Nanobody variants against a probable Brix domain protein

The target was a probable Brix domain-containing ribosomal biogenesis protein from Methanobacteriales.

Target sequence: MLLTTSRKPSQRTRSFCQKFKKALGCPYINRGKMNIQELLQKAREYNEILAIVFEKHGNPSRITFYDTRGQQTGYMTISVAIPKVLEARPTKKIKGPIKNIRLLKSLMPLKEDDGDDFWSVEPAHGKYTMIIELYHKAKPTGFKIFIKRIHLEAEK

Starting nanobody, numbered sequentially along the chain: EVQLVESGGGVVQPGGSLRLSCAASGFTFNIVVMYWYRQAAGIERELIASINIFDQTNYVDSVKGRFTISRDNSENTMYLQMNSLRAEDTGLYYCAALVLIAPFVNRAYWGQGTLVTVSS

Here is the predicted structure of the unmutated complex.
Amino acid sequence: MLLTTSRKPSQRTRSFCQKFKKALGCPYINRGKMNIQELLQKAREYNEILAIVFEKHGNPSRITFYDTRGQQTGYMTISVAIPKVLEARPTKKIKGPIKNIRLLKSLMPLKEDDGDDFWSVEPAHGKYTMIIELYHKAKPTGFKIFIKRIHLEAEK
Amino acid sequence: EVQLVESGGGVVQPGGSLRLSCAASGFTFNIVVMYWYRQAAGIERELIASINIFDQTNYVDSVKGRFTISRDNSENTMYLQMNSLRAEDTGLYYCAALVLIAPFVNRAYWGQGTLVTVSS
């Protein structure tokens, strides 16, 4: 997964993306002035799907995903918790309810596996559907993504 | 084997109502995102409504307030309630399911479609 942002990202969005790339173990590029077609070309050069973090009022608020063919596969609307210090090993491992995991695996390169470094998924109530949190050495890191809505595109 | 079978299409007057059904089999229904598409003559299929595993819905603007997508997980069936039908709603209505077949690889499965004709 190649990670980038909307244009002119806030410091909070940059901080989120720097920690998210470390946590997930994915490449990152600065958005600069690139349009969507230029970003998709970069993702093809990396042989990766593309994820773009958008913001609202300077806060990460949405992640939009594109496949290797340049088609949008879906989006999540989010809020984030960013710890001051993140001690982590990169991991794509995910643990939680199978229903939530399968939905997240539709967007991101996650896998069910054993280990002490993983993303924990838990159901949530109210305006959030679920919360994912990075665990390191079987302990929560405080790096969280709160997911409000998930939309998946059917392929043509 | 994944199967999607639409029903409930027909001929209706402008301002009328229809309820479409999509009977599903061959996959775990309650963990799959479901869709209604329509195709008018001479244009590509368009997404009109979707419902995810948390019953979060999305609609194209042209059907908002008139169409309602729903699902019954006990019956493995999705519905589209269509009210205040207009001539431009005429077309072939497809249900679709997005099934995870490998890590972050999804496949869309399609029904054969059911015809809706809105004639004045």

All structures and outcomes below were predicted by a model, and none was tested experimentally.

The first design changed the binder's glutamine 56 and alanine 108 to tryptophan, and the predicted outcome was a loss of binding. In CDR2, Gln56 had hydrogen-bonded to target Thr129 and the backbone of Lys148 and Ile150, while Ala108 in CDR3 had grazed target Ala154 and Glu155. The variant could not be placed reliably, so crowding by the large rings was only a possible cause. The starting nanobody remained the baseline.

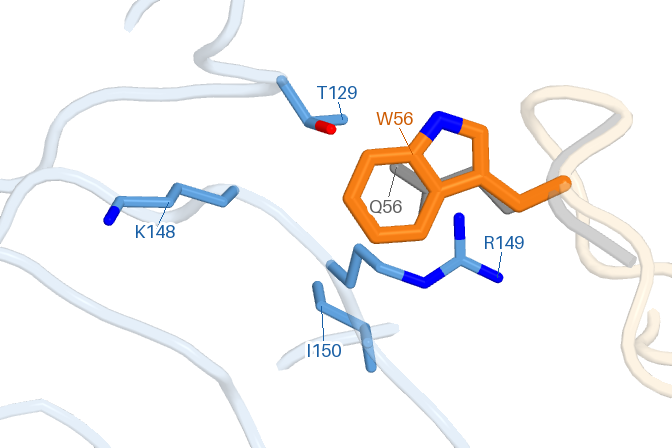
Glutamine 56 (gray) to tryptophan (orange), overlaid on the baseline pose, with target Thr129, Lys148, Arg149 and Ile150 (blue). Only one of the repeated predictions is pictured each time, with dashes for its possible hydrogen bonds; some don't hold up in repeat predictions, and the text doesn't count them.

After isoleucine 31 to glutamate and asparagine 52 to alanine, modelled binding was worse than the baseline's. Ile31 in CDR1 had rested against target Lys99 and Arg102, and Asn52 in CDR2 had hydrogen-bonded to the backbone of target Ile150. No dependable structure emerged to show which replacement mattered.

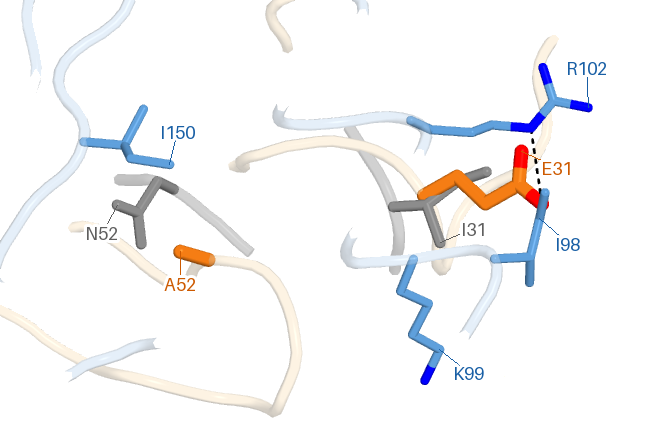
Isoleucine 31 to glutamate and asparagine 52 to alanine, with target Lys99, Arg102 and Ile150.

Under asparagine 58 to tyrosine and phenylalanine 104 to glycine, predicted binding was essentially unaffected, and the baseline stood. Tyr58 in CDR2 traded a hydrogen bond to target His151 for packing against it. Gly104 in CDR3 lost the ring's contacts with target Ile49, Met108 and Pro109, along with a backbone hydrogen bond to Lys105. Either these were dispensable or the tyrosine compensated.

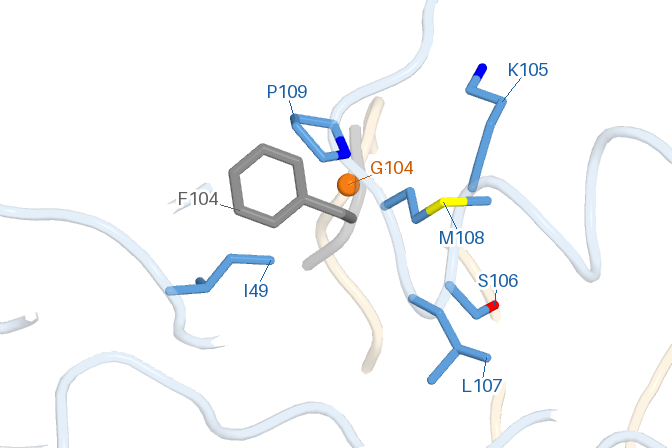
Phenylalanine 104 to glycine, with target Ile49, Lys105, Met108 and Pro109.

Given proline 103 to tryptophan and asparagine 106 to histidine, both in CDR3, computed binding dropped. Pro103 had only brushed target Lys105, but Asn106 had hydrogen-bonded to the side chain and backbone of target Ser106. The new pose was uncertain; histidine may have fitted those bonds poorly, or the loop may have needed proline's rigidity.

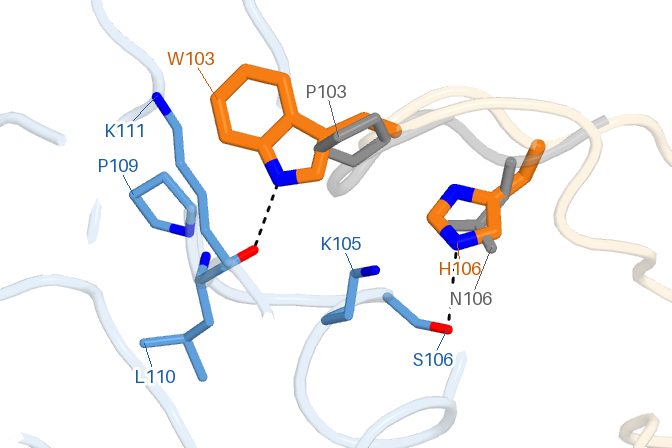
Proline 103 to tryptophan and asparagine 106 to histidine, with target Lys105, Ser106 and Pro109.

For asparagine 30 to aspartate with phenylalanine 54 to serine, the prediction was unfavorable. Asn30 in CDR1 had scarcely reached target Lys99, whereas Phe54 in CDR2 had lain against target Asn100, Leu103, Thr129 and Met130. A small polar serine would probably cover that partly hydrophobic patch poorly, though no reliable pose confirmed this.

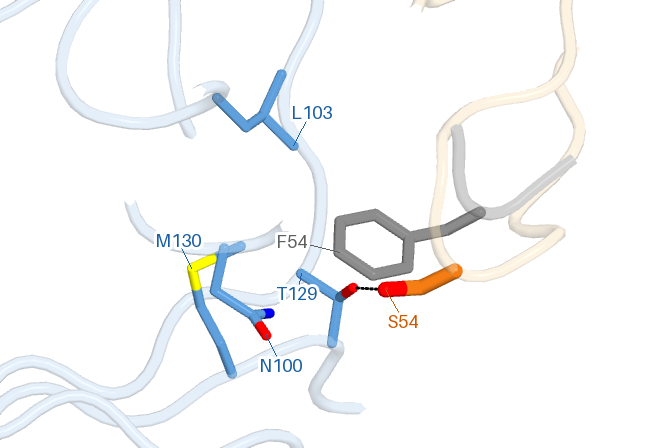
Phenylalanine 54 to serine, with target Asn100, Leu103, Thr129 and Met130.

The predicted outcome of asparagine 52 to aspartate and phenylalanine 54 to leucine was an improvement. Asp52 gave up the hydrogen bond to target Ile150, and Leu54 settled against target Lys99 and Leu103, a smaller footprint than the ring's. Some contacts elsewhere also disappeared, so the contacts did not explain the gain. This design became the baseline.

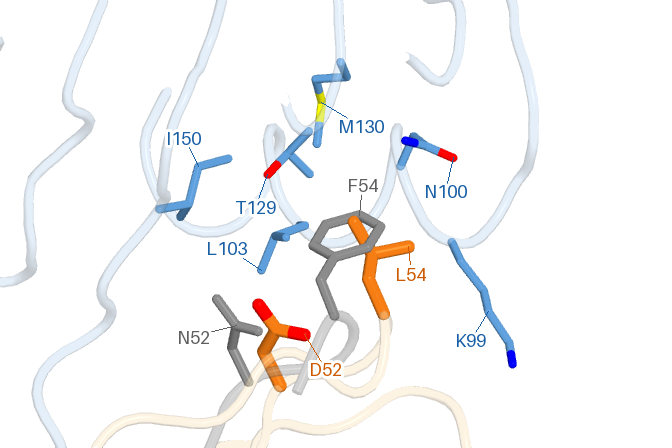
Asparagine 52 to aspartate and phenylalanine 54 to leucine, with target Lys99, Leu103 and Ile150.

After aspartate 52 to alanine and leucine 100 to glycine, expected binding was far worse than the baseline's. Asp52 had only skimmed target Leu103 and Ile150, while Leu100 in CDR3 had leaned on target Lys105. Glycine may have removed that packing and loosened the loop, but the complex could not be modelled with confidence.

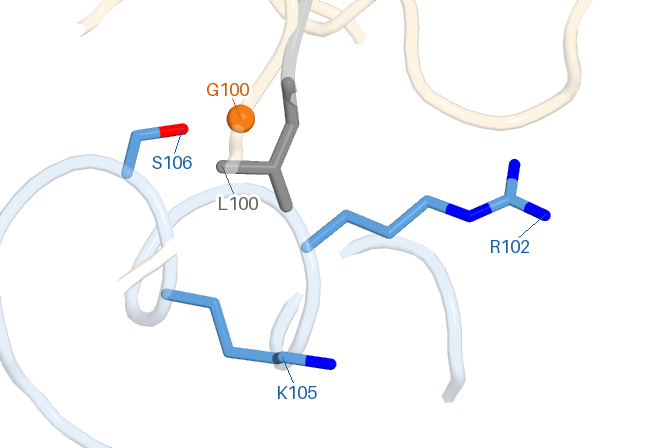
Leucine 100 to glycine, with target Arg102, Lys105 and Ser106.

Under leucine 54 to isoleucine and leucine 98 to tryptophan, predicted binding was far worse. Leu54 had contacted target Lys99 and Leu103, and Leu98 in CDR3 had met target Leu152. Without a trustworthy pose, the effect of tryptophan's bulk could not be separated from that of isoleucine's branching near the backbone.

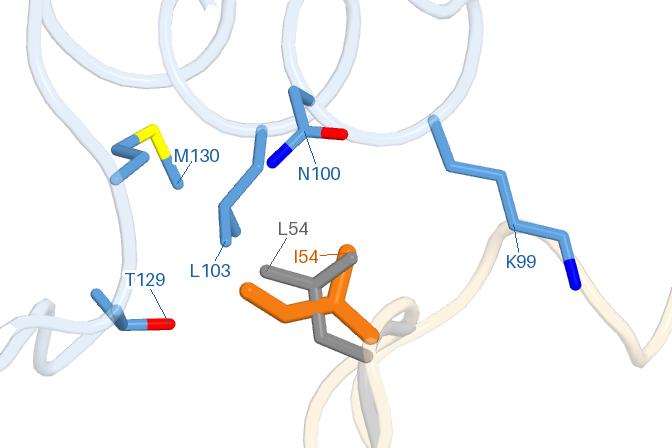
Leucine 54 to isoleucine, with target Lys99, Asn100 and Leu103.

Given phenylalanine 104 to aspartate and alanine 108 to leucine, modelled binding fell sharply. Phe104 had covered the hydrophobic target residues Ile49, Leu107, Met108 and Pro109, and Ala108 had fitted against target Ala154 and Glu155. A charge on the first patch or crowding at the second could have been responsible; the new arrangement was unresolved.

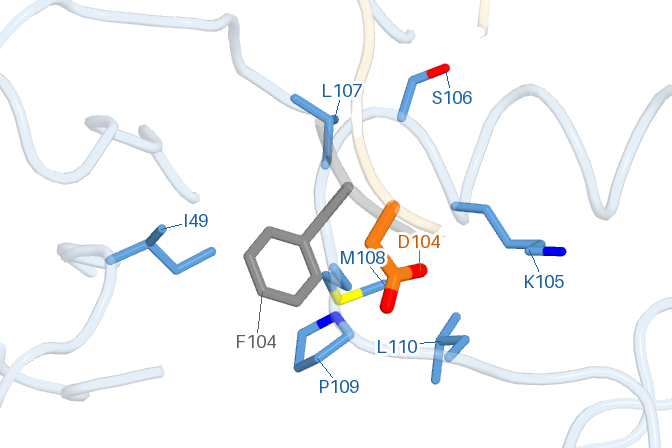
Phenylalanine 104 to aspartate, overlaid on the baseline pose, with target Ile49, Leu107, Met108 and Pro109.

For aspartate 52 to methionine, the prediction was neutral. Met52 packed against target Leu103 and Ile150, which aspartate had hardly reached. Elsewhere, contacts with target Arg102 were rearranged, and binder Tyr35 and Tyr37 lost their packing against target Ala154. Gains and losses may have cancelled, and Asp52 was retained.

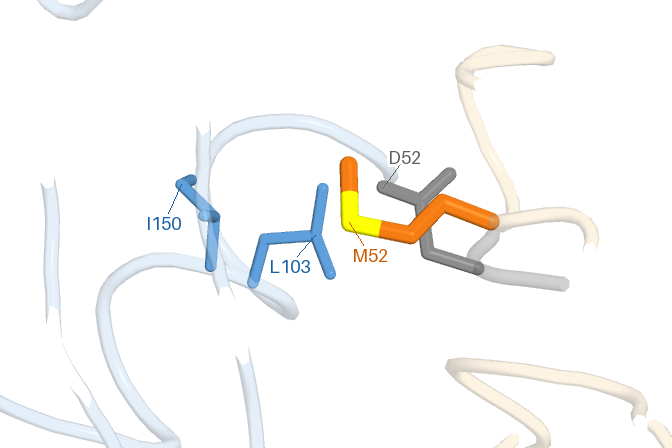
Aspartate 52 to methionine, with target Leu103 and Ile150.

The computed outcome of leucine 98 to glutamate and leucine 100 to aspartate was a large loss. The leucines had rested on target Leu152 and Lys105, respectively, and the variant had no convincing pose. Carboxylates are costly to bury and were probably poor substitutes for this packing, even near a lysine.

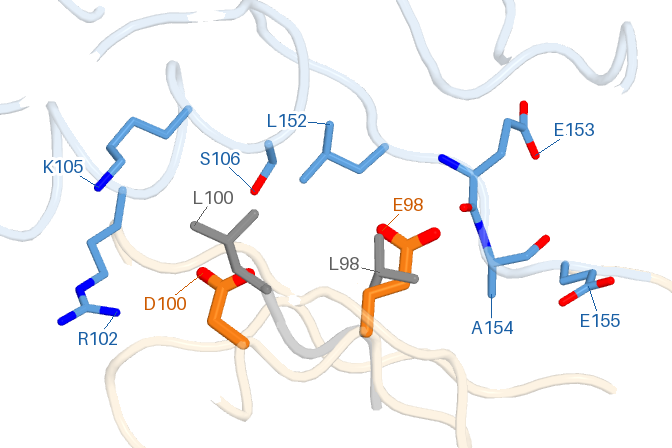
Leucine 98 to glutamate and leucine 100 to aspartate, overlaid on the baseline pose, with target Arg102, Lys105 and Leu152.

After threonine 57 to glutamate, predicted binding was on par with the baseline's. Neither residue at this CDR2 position made a lasting contact with the target, which probably explained why the added charge mattered so little. The replacement was not kept.

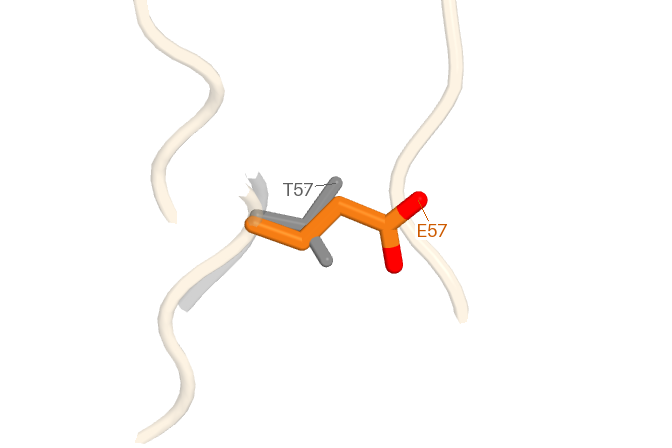
Threonine 57 to glutamate, with no target residue near enough to draw.

Under leucine 100 to lysine and phenylalanine 104 to serine, modelled binding was worse. Lys100 put a positive charge close to target Arg102, where leucine had simply packed against Lys105. Ser104 kept none of phenylalanine's contacts, and binder Asn106 lost part of its hold on target Ser106. Both repulsion and lost packing were plausible causes.

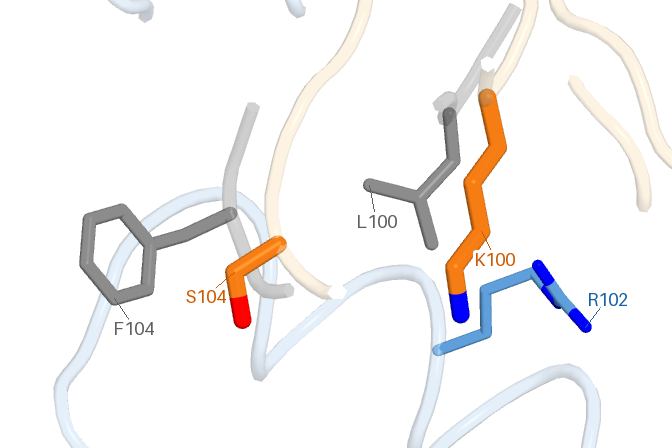
Leucine 100 to lysine and phenylalanine 104 to serine, with the old binder overlaid on the new pose beside target Arg102.

Given phenylalanine 29 to aspartate, predicted binding rose greatly. Phe29 in CDR1 had made no stable target contact, whereas Asp29 hydrogen-bonded through its backbone to target Arg102. Binder Asn30 and Val32 also engaged that arginine as Ile31 left it, and Val32 reached target Leu152. This suggested that the loop had resettled, perhaps helped by negative charge near a basic helix. The design became the baseline.

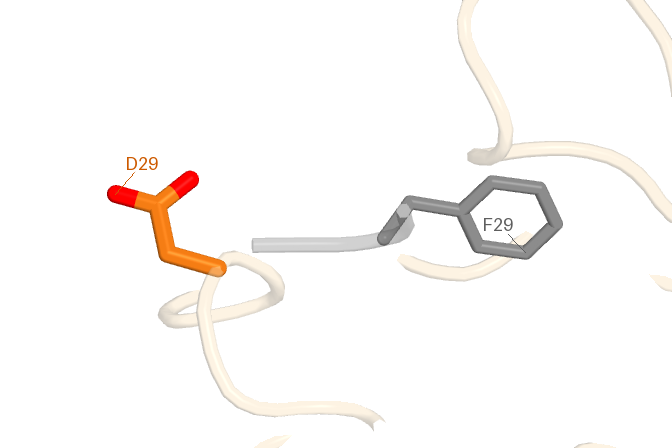
Phenylalanine 29 to aspartate, with the old binder overlaid on the new pose and no target residue near enough to draw.

For asparagine 30 to aspartate alone, the computed effect was neutral. The hydrogen bond to target Arg102 became a salt bridge, while binder framework residue Trp110 lost contact with target Glu155. Exposed salt bridges often add little, and Asn30 stayed. Although the baseline differed, this pointed to Ser54 as the likelier problem in the earlier pairing.

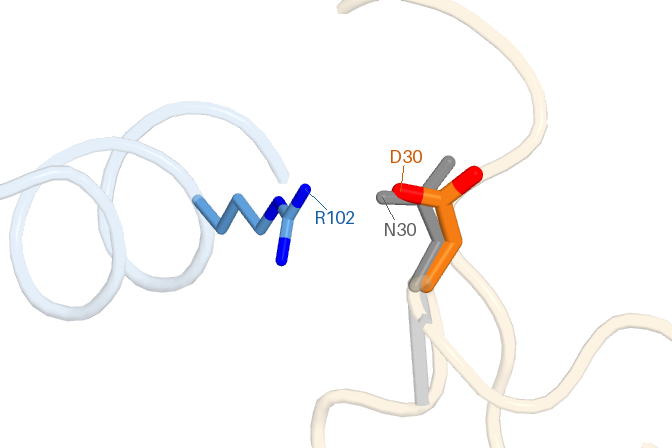
Asparagine 30 to aspartate, with target Arg102.

The predicted outcome of valine 33 to alanine and leucine 54 to aspartate was a loss. Val33 in CDR1 had packed against target Leu152, and Leu54 against target Lys99, Asn100 and Leu103. Both new residues made only glancing contact, and binder Asn106 lost a hydrogen bond to target Ser106. Thinner hydrophobic packing was a likely cause.

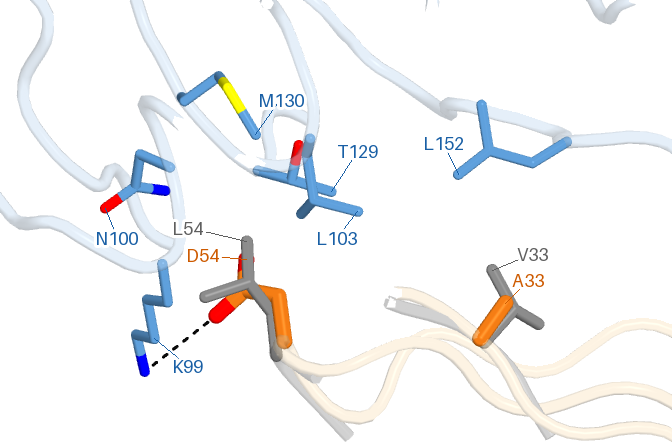
Valine 33 to alanine and leucine 54 to aspartate, with target Lys99, Asn100, Leu103 and Leu152.

After asparagine 58 to glutamate and leucine 100 to tyrosine, expected binding was better than the baseline's. Asn58 had no persistent contact by this stage, but the longer Glu58 lay against target Arg149 and hydrogen-bonded to His151. Tyr100 kept leucine's contacts with target Arg102 and Lys105 and added Ser106. Together these apparently outweighed losses that included a salt bridge from binder Glu75 to target Lys99. Both replacements entered the baseline.

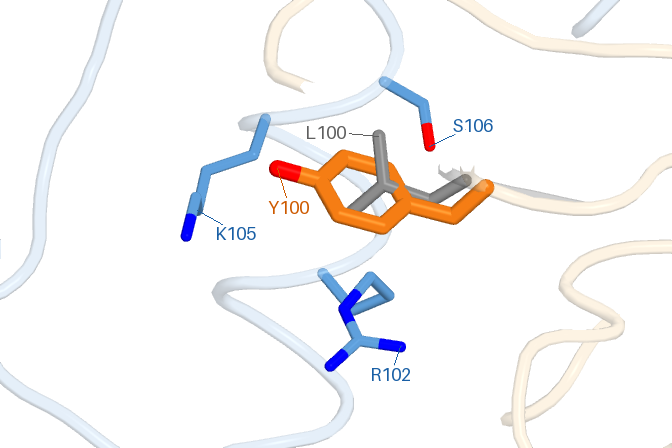
Leucine 100 to tyrosine, with target Arg102, Lys105 and Ser106.

Under tyrosine 100 to leucine and phenylalanine 104 to alanine, predicted binding was about the same. Leu100 let go of target Ser106. Ala104 lost target Ile49 and Leu107 but kept Met108, Pro109 and the backbone hydrogen bond to Lys105, while binder Pro103 gained contact with target Pro109. Neither ring seemed essential here, and the baseline was unchanged.

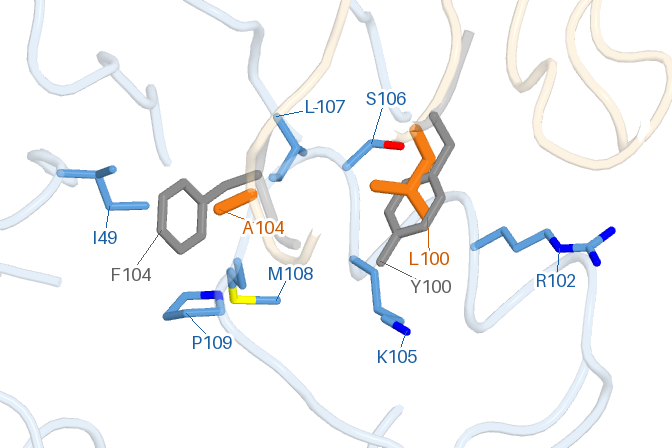
Tyrosine 100 to leucine and phenylalanine 104 to alanine, with target Arg102, Lys105, Met108 and Pro109.

The best design overall combined phenylalanine 29 to aspartate, asparagine 52 to aspartate, phenylalanine 54 to leucine, asparagine 58 to glutamate and leucine 100 to tyrosine. It was predicted to bind far better than the starting nanobody, with a confidently modelled interface.

Final sequence: EVQLVESGGGVVQPGGSLRLSCAASGFTDNIVVMYWYRQAAGIERELIASIDILDQTEYVDSVKGRFTISRDNSENTMYLQMNSLRAEDTGLYYCAALVYIAPFVNRAYWGQGTLVTVSS

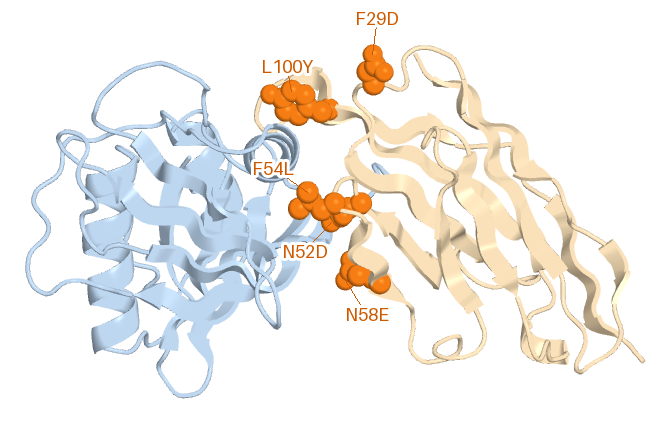
The final complex, with the target pale blue, the binder pale orange and side chains that differed from the start as orange spheres.

Along the target helix from Lys99 to Leu107, the predictions favored hydrophobic packing by binder Ile53, Leu54 and leucine or tyrosine at 100, flanked by hydrogen bonds from binder Asn30 and Asn106. Aspartate at binder position 29 gave the only gain traceable to a single replacement, probably indirectly, since it was not itself a contact in the final complex. On the target's strands, they favored binder Gln56 and Glu58 as polar partners for Thr129 and His151, and medium-sized aliphatic residues at binder positions 33 and 98 against Leu152. The binder's Tyr35, Tyr37, Ala108 and Trp110 surrounded target Ala154.

Binder position 52 accepted aspartate or methionine, and position 104 tolerated alanine or glycine in the pairings tried. The predictions disfavored designs with charge or glycine at 100, small polar residues at 54 or 104, tryptophan or glutamate at 98, or bulk at 108. Each of these came with a second replacement, so the individual cautions remained inferences.